Substitutions in a nanobody directed at a thioredoxin-like protein

The target was a bacterial thioredoxin-like fold domain-containing protein: MIIKVVGTGCARCAEAENIVTTAVRETGGTATVEKVTDLKEMMLLGIMSTPAVVIDGRVMCAGRVPSGREAREWVAGGAAP

The starting binder was a nanobody, numbered sequentially along its chain: DVQLVESGGGLVQPGGSLRLSCAASGFVSDEVVMGWFRQAPGKEREFIGAIEWSSGSPYYAVSEKGRFTISRDNSKNTLYLQMNSLRPEDTAVYYCAAVELVIRGGLPEFAFYWGQGTLVTVSS

All structures and effects on binding were computed, and none was tested by experiment.

1. The starting nanobody served as the first template and received Ala50Val/Val99Arg. Its Ala50, in CDR2, grazed target Met43, while Val99, in CDR3, rested against target Leu39 and Met42. Modelled binding showed a loss relative to the template. No reliable pose emerged. A charge among hydrophobic side chains may have been costly, but its effect could not be separated from that of the valine.

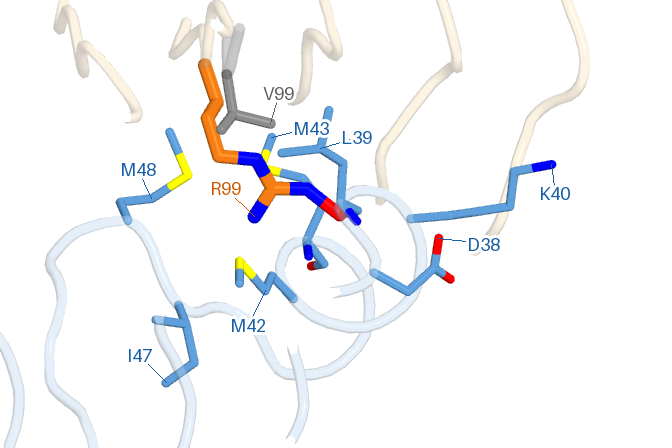
Val99Arg near target Leu39, Met42 and Met43, with the old side chain gray, the new one orange and target residues blue. Dashes in these pictures mark polar contacts in a single prediction; the text follows the consensus of the predictions, so the two can differ.

2. Val99Leu/Phe112Leu changed two CDR3 residues. Val99 touched target Leu39 and Met42, and Phe112 lay against target Met42, Met48, Ser49 and Thr50. The candidate was predicted to underperform the template. It could not be placed on the target with confidence. Both positions remained hydrophobic, which suggested that shape mattered at one or both.

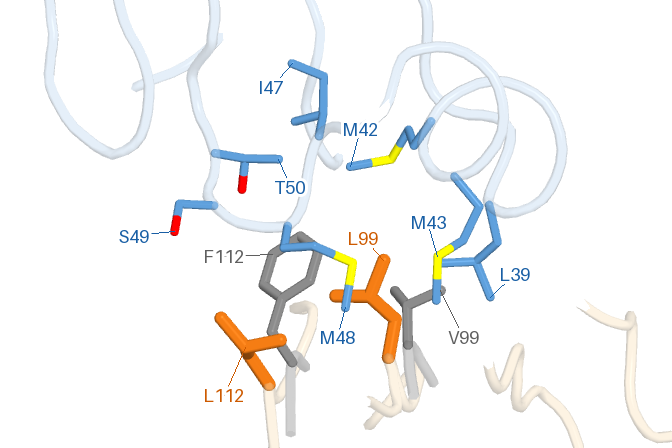
Val99Leu/Phe112Leu with target Leu39, Met42, Met43 and Ile47 to Thr50.

3. Val99Ile/Glu109Gln altered the valine lying on target Leu39 and Met42, along with a CDR3 glutamate that skimmed target Thr8. The prediction was enhanced binding, and the candidate became the template. Ile99 kept the valine's contacts and also reached target Met43 and Met48, whereas Gln109 only brushed target Gly9. Isoleucine retains valine's β-branch and adds a carbon, which plausibly filled space among the methionines, although neither substitution was tested alone.

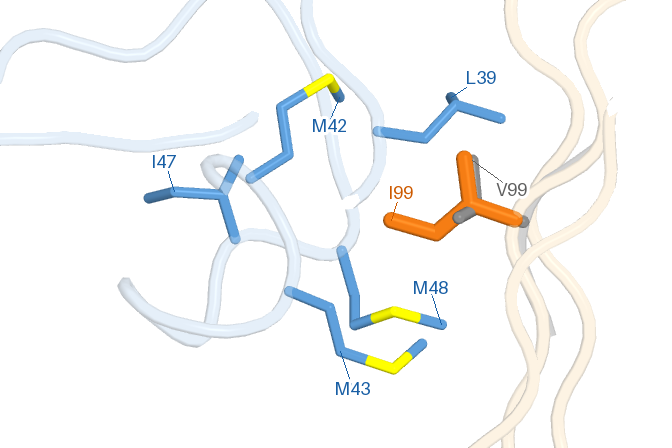
Val99Ile among target Leu39, Met42, Met43 and Met48.

4. Met34Trp/Pro108Tyr introduced aromatic rings in CDR1 and CDR3. Met34 had made marginal contact with target Met43, as had Pro108 with target Thr8 and Gly9. The pair was expected to leave affinity intact and was not retained. Both new residues met the same neighbours just as lightly, so their bulk apparently added little useful packing.

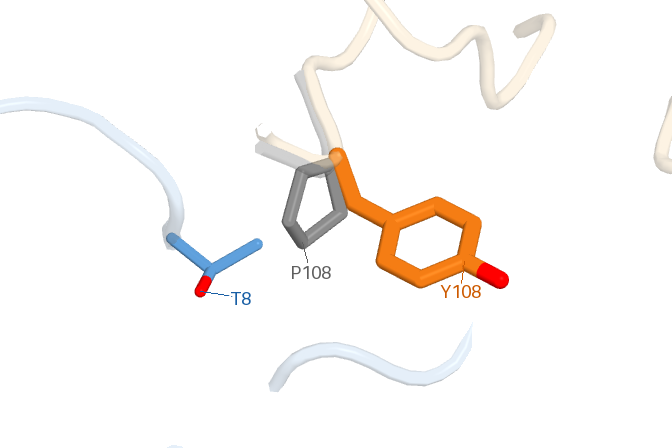
Pro108Tyr beside target Thr8.

5. Glu31Arg reversed the charge of a CDR1 residue just within reach of target Leu39. Predicted affinity was similar to that of the template, which stayed unchanged. Arginine also only grazed the leucine, suggesting that this position was too peripheral for its charge to matter.

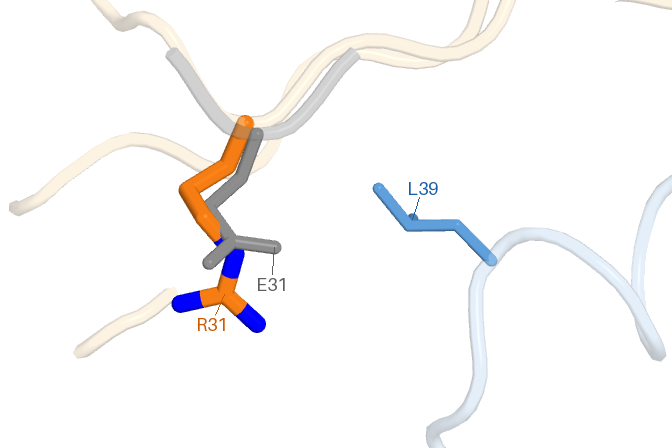
Glu31Arg beside target Leu39.

6. Ile99Phe put a ring where the binder's isoleucine nestled among target Leu39, Met42, Met43 and Met48. The computed result was a regression from the template. No dependable pose was obtained, but a space that suited isoleucine may have been unable to accommodate a larger, rigid side chain.

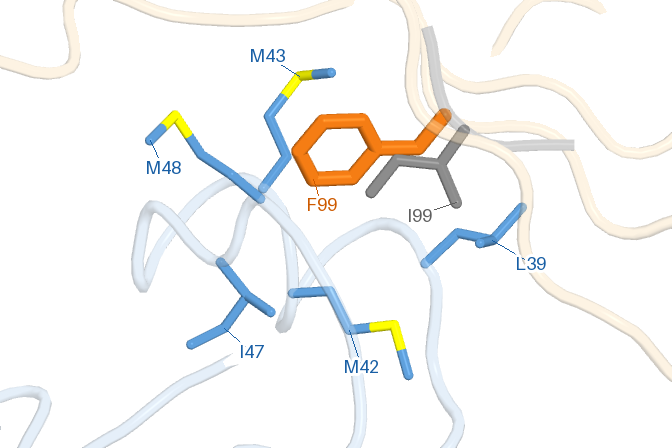
Ile99Phe among target Leu39, Met42, Met43 and Met48.

7. Ala50Asn/Pro108Val replaced an alanine that now rested on target Met43 and a proline that skirted target Thr8 and Gly9. Modelled binding showed a loss relative to the template. Asn50 still met Met43, Val108 settled against Thr8, and binder Val33 reached target Lys40. However, binder Phe37 lost target Met48, and binder Tyr59 lost its packing against Lys40. A polar amide beside methionine may have unsettled this patch, though the valine could also have contributed.

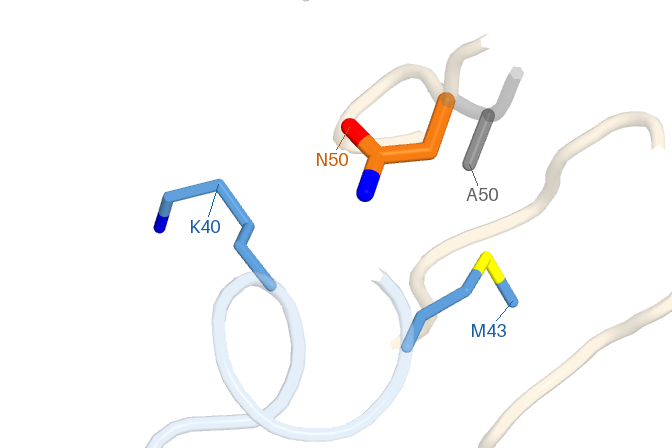
Ala50Asn near target Lys40 and Met43.

8. Tyr59Leu removed a CDR2 tyrosine that lay against target Lys40 and Leu44 and hydrogen-bonded to the Lys40 backbone. The candidate was predicted to match the template, and tyrosine was kept. Leucine preserved the packing without the hydrogen bond, implying that nonpolar contact was the main requirement here.

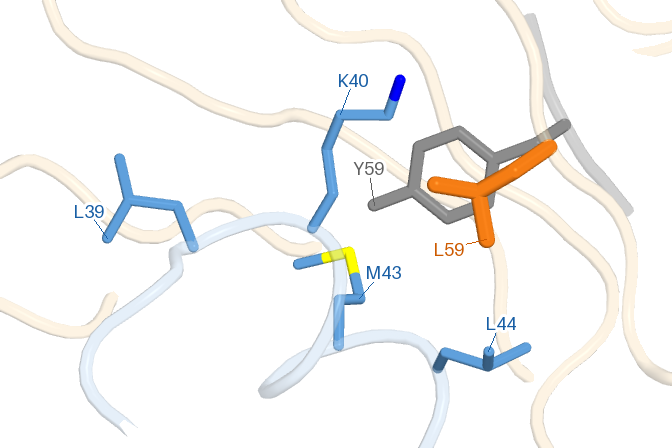
Tyr59Leu with target Leu39, Lys40, Met43 and Leu44.

9. Phe110Ile reduced a CDR3 side chain that spread across target Gly7, Thr8, Thr37, Leu39 and Met42. The prediction was enhanced binding, and the substitution entered the template. Ile110 retained only Thr8, Leu39 and Met42. Elsewhere, binder Val33 gained target Lys40, while binder Phe112 lost target Met42. The contacts alone did not explain the gain, although a smaller residue may have let the loop sit more comfortably.

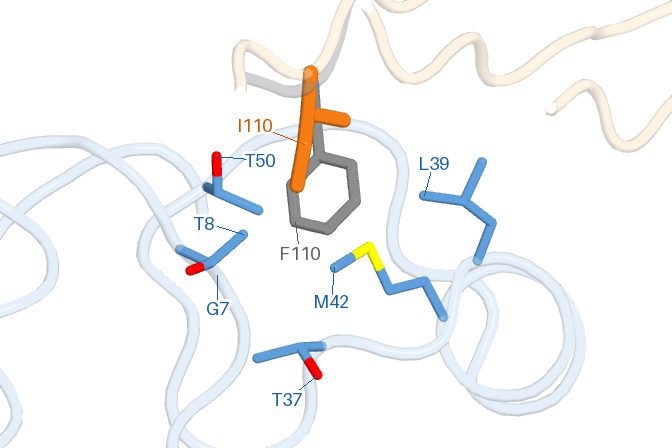
Phe110Ile with target Gly7, Thr8, Thr37, Leu39 and Met42.

10. Pro108Thr/Phe112Asp exchanged a proline now lying against target Thr8 and the ring covering target Met48, Ser49 and Thr50. The pair was expected to lower affinity greatly. Modelling gave no convincing bound arrangement. Aspartate was the likelier cause, since it removed a broad nonpolar surface and introduced a charge that is costly to bury, but its effect was not isolated.

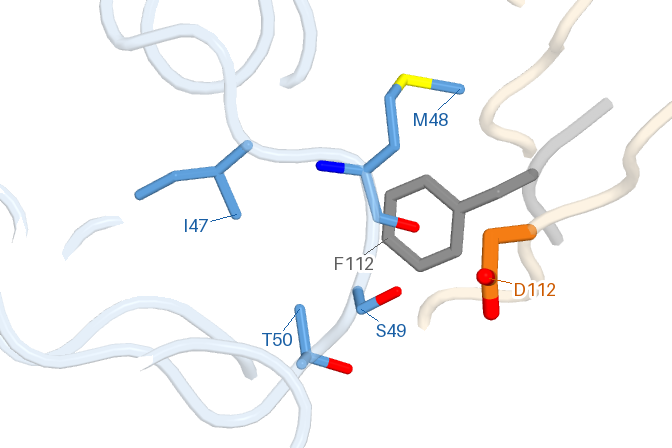
Phe112Asp beside target Ile47, Met48, Ser49 and Thr50.

11. Leu101Ile moved the branch point of a CDR3 side chain that leaned on target Leu39. Predicted affinity was far lower than the template's. Ile101 still touched Leu39, but binder Ile110 no longer did, and binder Ile99 lost target Met42. Branching next to the backbone may have shifted the loop, so that a chemically conservative substitution disturbed other contacts.

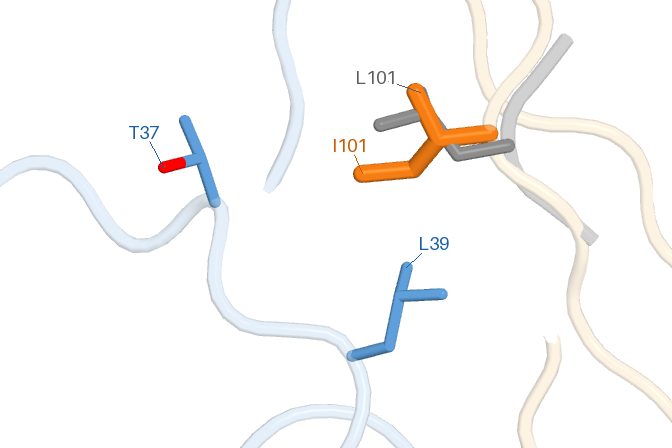
Leu101Ile near target Thr37 and Leu39.

12. Phe112Ser, made alone, removed the ring lying across target Met48, Ser49 and Thr50. The computed result was a large regression from the template. Serine touched Met48 and hydrogen-bonded to its backbone but no longer reached Ser49 or Thr50. Binder Pro108 gained a backbone hydrogen bond to target Thr8, and binder Ile110 lost target Leu39. The new hydrogen bonds apparently could not repay the loss of aromatic packing.

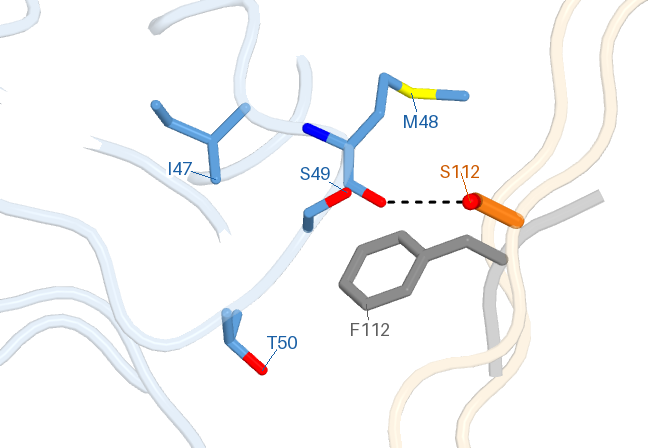
Phe112Ser with target Ile47 to Thr50.

13. Ile99Asp/Phe112Leu changed the isoleucine surrounded by target Leu39, Met42, Met43 and Met48, and the phenylalanine on target Met48 to Thr50. Modelled binding showed a large loss relative to the template. Asp99 kept only Leu39, and Leu112 fell short of Thr50. Binder Ala50 and Tyr59 also parted from target Met43 and Leu44, respectively. A carboxylate probably suited the methionines poorly, and losing the ring may have added to the cost.

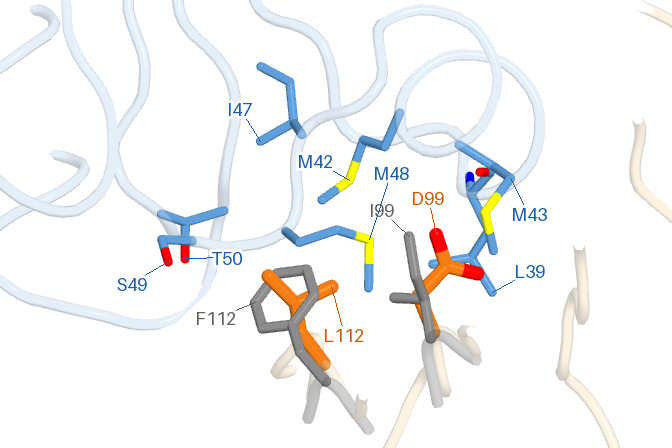
Ile99Asp/Phe112Leu with target Leu39, Met42, Met43 and Ile47 to Thr50.

14. Phe112Leu/Tyr113Met replaced the ring on target Met48 to Thr50 and the adjacent tyrosine, which only brushed Met48. The candidate was predicted to underperform the template by a wide margin. Leu112 again missed Thr50, and Met113 made no lasting contact. Binder Ala97 gained target Met43, but binder Phe37, Ala50 and Tyr59 lost target Met48, Met43 and Leu44, respectively. Leucine thus seemed a poor stand-in for the flat ring, although it always came with another substitution.

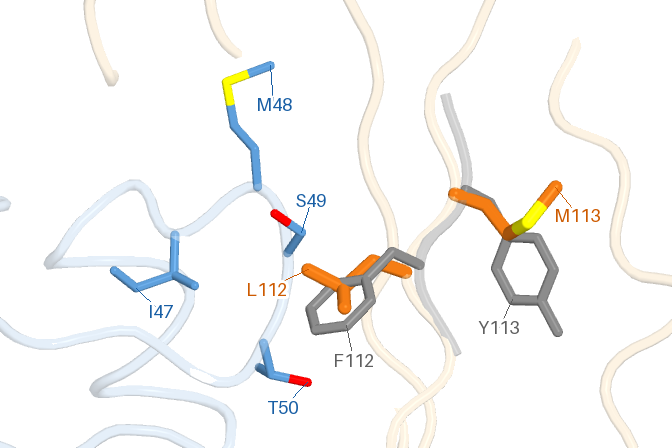
Phe112Leu/Tyr113Met beside target Ile47 to Thr50.

15. Leu107Arg/Ile110Pro altered a CDR3 leucine with no persistent target contact and the isoleucine touching target Thr8, Leu39 and Met42. The prediction was enhanced binding, and both substitutions passed into the template. Pro110 kept only Met42, but Arg107 and binder Gln109 now lay against target Gly9, with Gln109 hydrogen-bonded to its backbone. Proline may have held the loop in a favorable shape, or arginine may have supplied useful reach; their shares could not be separated.

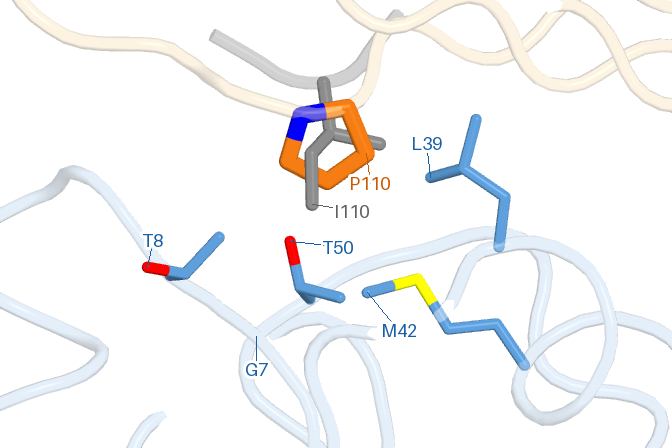
Ile110Pro with target Gly7, Thr8, Leu39, Met42 and Thr50.

16. Ala50Trp enlarged a residue that, in this template, only lightly touched target Met43. The substitution was expected to lower affinity sharply. Tryptophan pressed against Met43, but binder Tyr59 lost both its packing and its hydrogen bond with target Lys40. The indole probably crowded a site with room for only a small side chain.

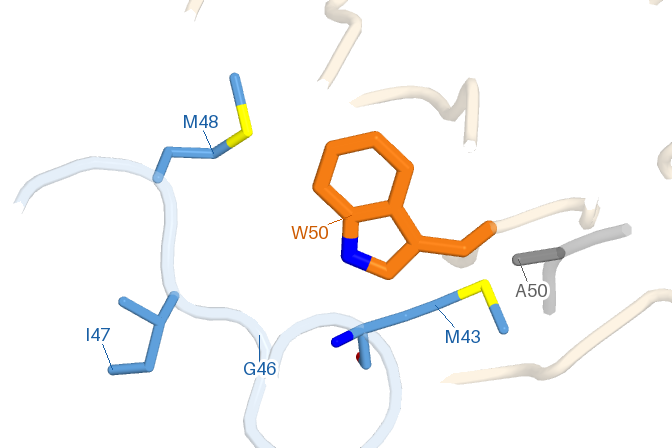
Ala50Trp near target Met43, Gly46, Ile47 and Met48.

17. Tyr59Arg replaced the tyrosine that rested on target Lys40 and Leu44 and bonded to the Lys40 backbone. Predicted affinity was lower than the template's. Arginine kept Leu44 and formed a salt bridge with target Glu41, but gave up Lys40. Binder Glu52 also lost its packing against Lys40, and binder Ile99 lost target Met42. Since leucine had been tolerated here, the likely cost was lost packing that the salt bridge did not offset.

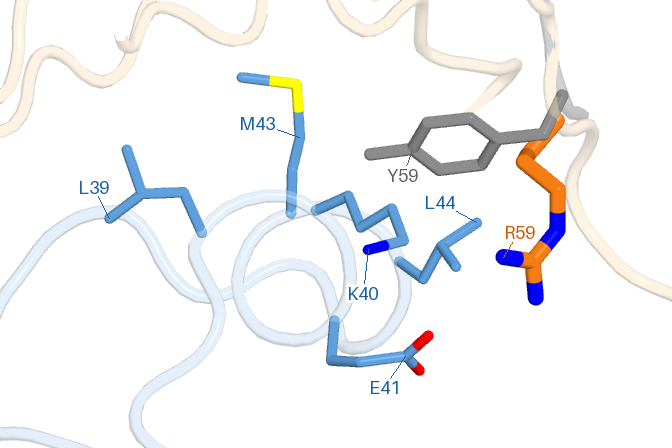
Tyr59Arg with target Lys40, Glu41 and Leu44.

18. Phe112Ile/Tyr113Glu exchanged the phenylalanine spanning target Met48 to Thr50 and the tyrosine at the fringe of Met48. The computed result was a large regression from the template. Ile112 touched target Ile47, Met48 and Ser49 but not Thr50, and Glu113 found no stable partner. Binder Phe37, Ala97 and Ile99 all lost Met48, although Ala97 gained target Met43. Disrupted packing around Met48 was a plausible cause, to which either substitution could have contributed.

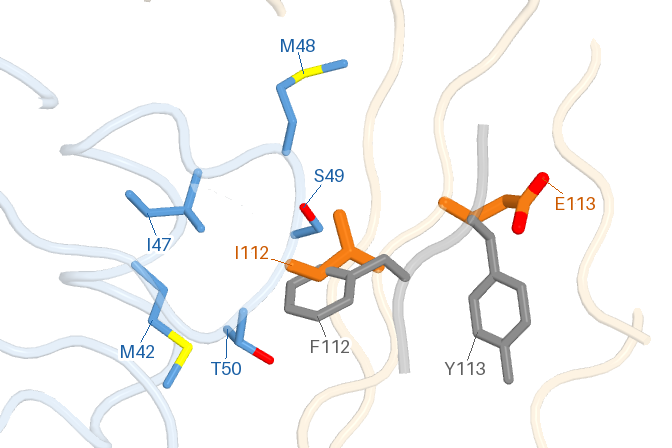
Phe112Ile/Tyr113Glu with target Met42 and Ile47 to Thr50.

19. Met34Phe/Phe112Thr changed the binder methionine that grazed target Met43 and the ring on target Met48 to Thr50. Modelled binding showed a large loss relative to the template. No trustworthy pose was found. The earlier results with tryptophan at 34 and serine at 112 pointed to threonine as the likelier cause, without proving it.

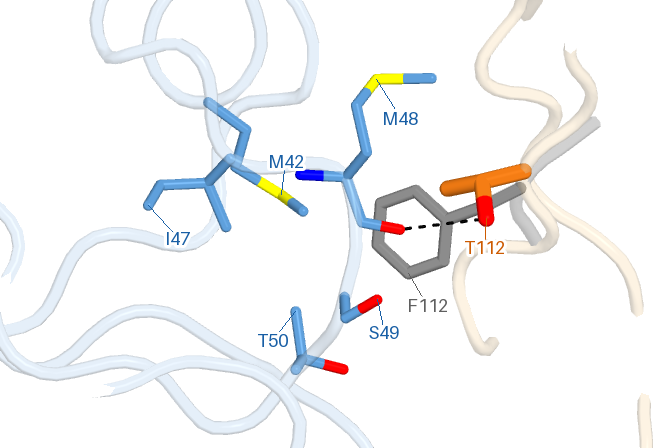
Phe112Thr with target Met42 and Ile47 to Thr50.

Candidate 15 was the best design overall. It differed from the starting nanobody by Val99Ile/Leu107Arg/Glu109Gln/Phe110Pro and was predicted to bind far better, through a confidently modelled interface.

Its sequence was: DVQLVESGGGLVQPGGSLRLSCAASGFVSDEVVMGWFRQAPGKEREFIGAIEWSSGSPYYAVSEKGRFTISRDNSKNTLYLQMNSLRPEDTAVYYCAAIELVIRGGRPQPAFYWGQGTLVTVSS

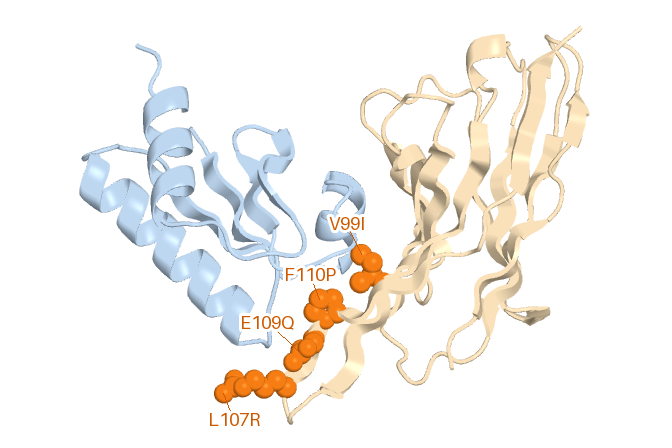
The final complex, with the target pale blue, the binder pale orange and side chains that differ from the start as orange spheres.

The predictions favored a binder that closely fitted the target's helical Leu39, Met42, Met43 and Leu44 and the loop from Met48 to Thr50. In the binder's CDR3, this meant isoleucine at 99 among the methionines, leucine rather than isoleucine at 101, and phenylalanine at 112, where every candidate lacking the ring fared worse. Binder Val33, Phe37, Phe47, Ala97 and Trp114 completed the hydrophobic surface, and Glu52 formed a salt bridge with target Lys40, although none of these was varied.

In CDR2, the models preferred a small residue at 50 and, at 59, a side chain such as tyrosine or leucine that could lie against target Lys40 and Leu44. They also favored something smaller than phenylalanine at binder position 110, most of all proline in combination with Arg107 and Gln109, which engaged target Gly9. Binder positions 31, 34 and 108 appeared to offer little gain. The predictions argued against bulk at 50, a ring at 99 and, less certainly, charge at 99 or 112. They also disfavored giving up close nonpolar packing for a new hydrogen bond or salt bridge.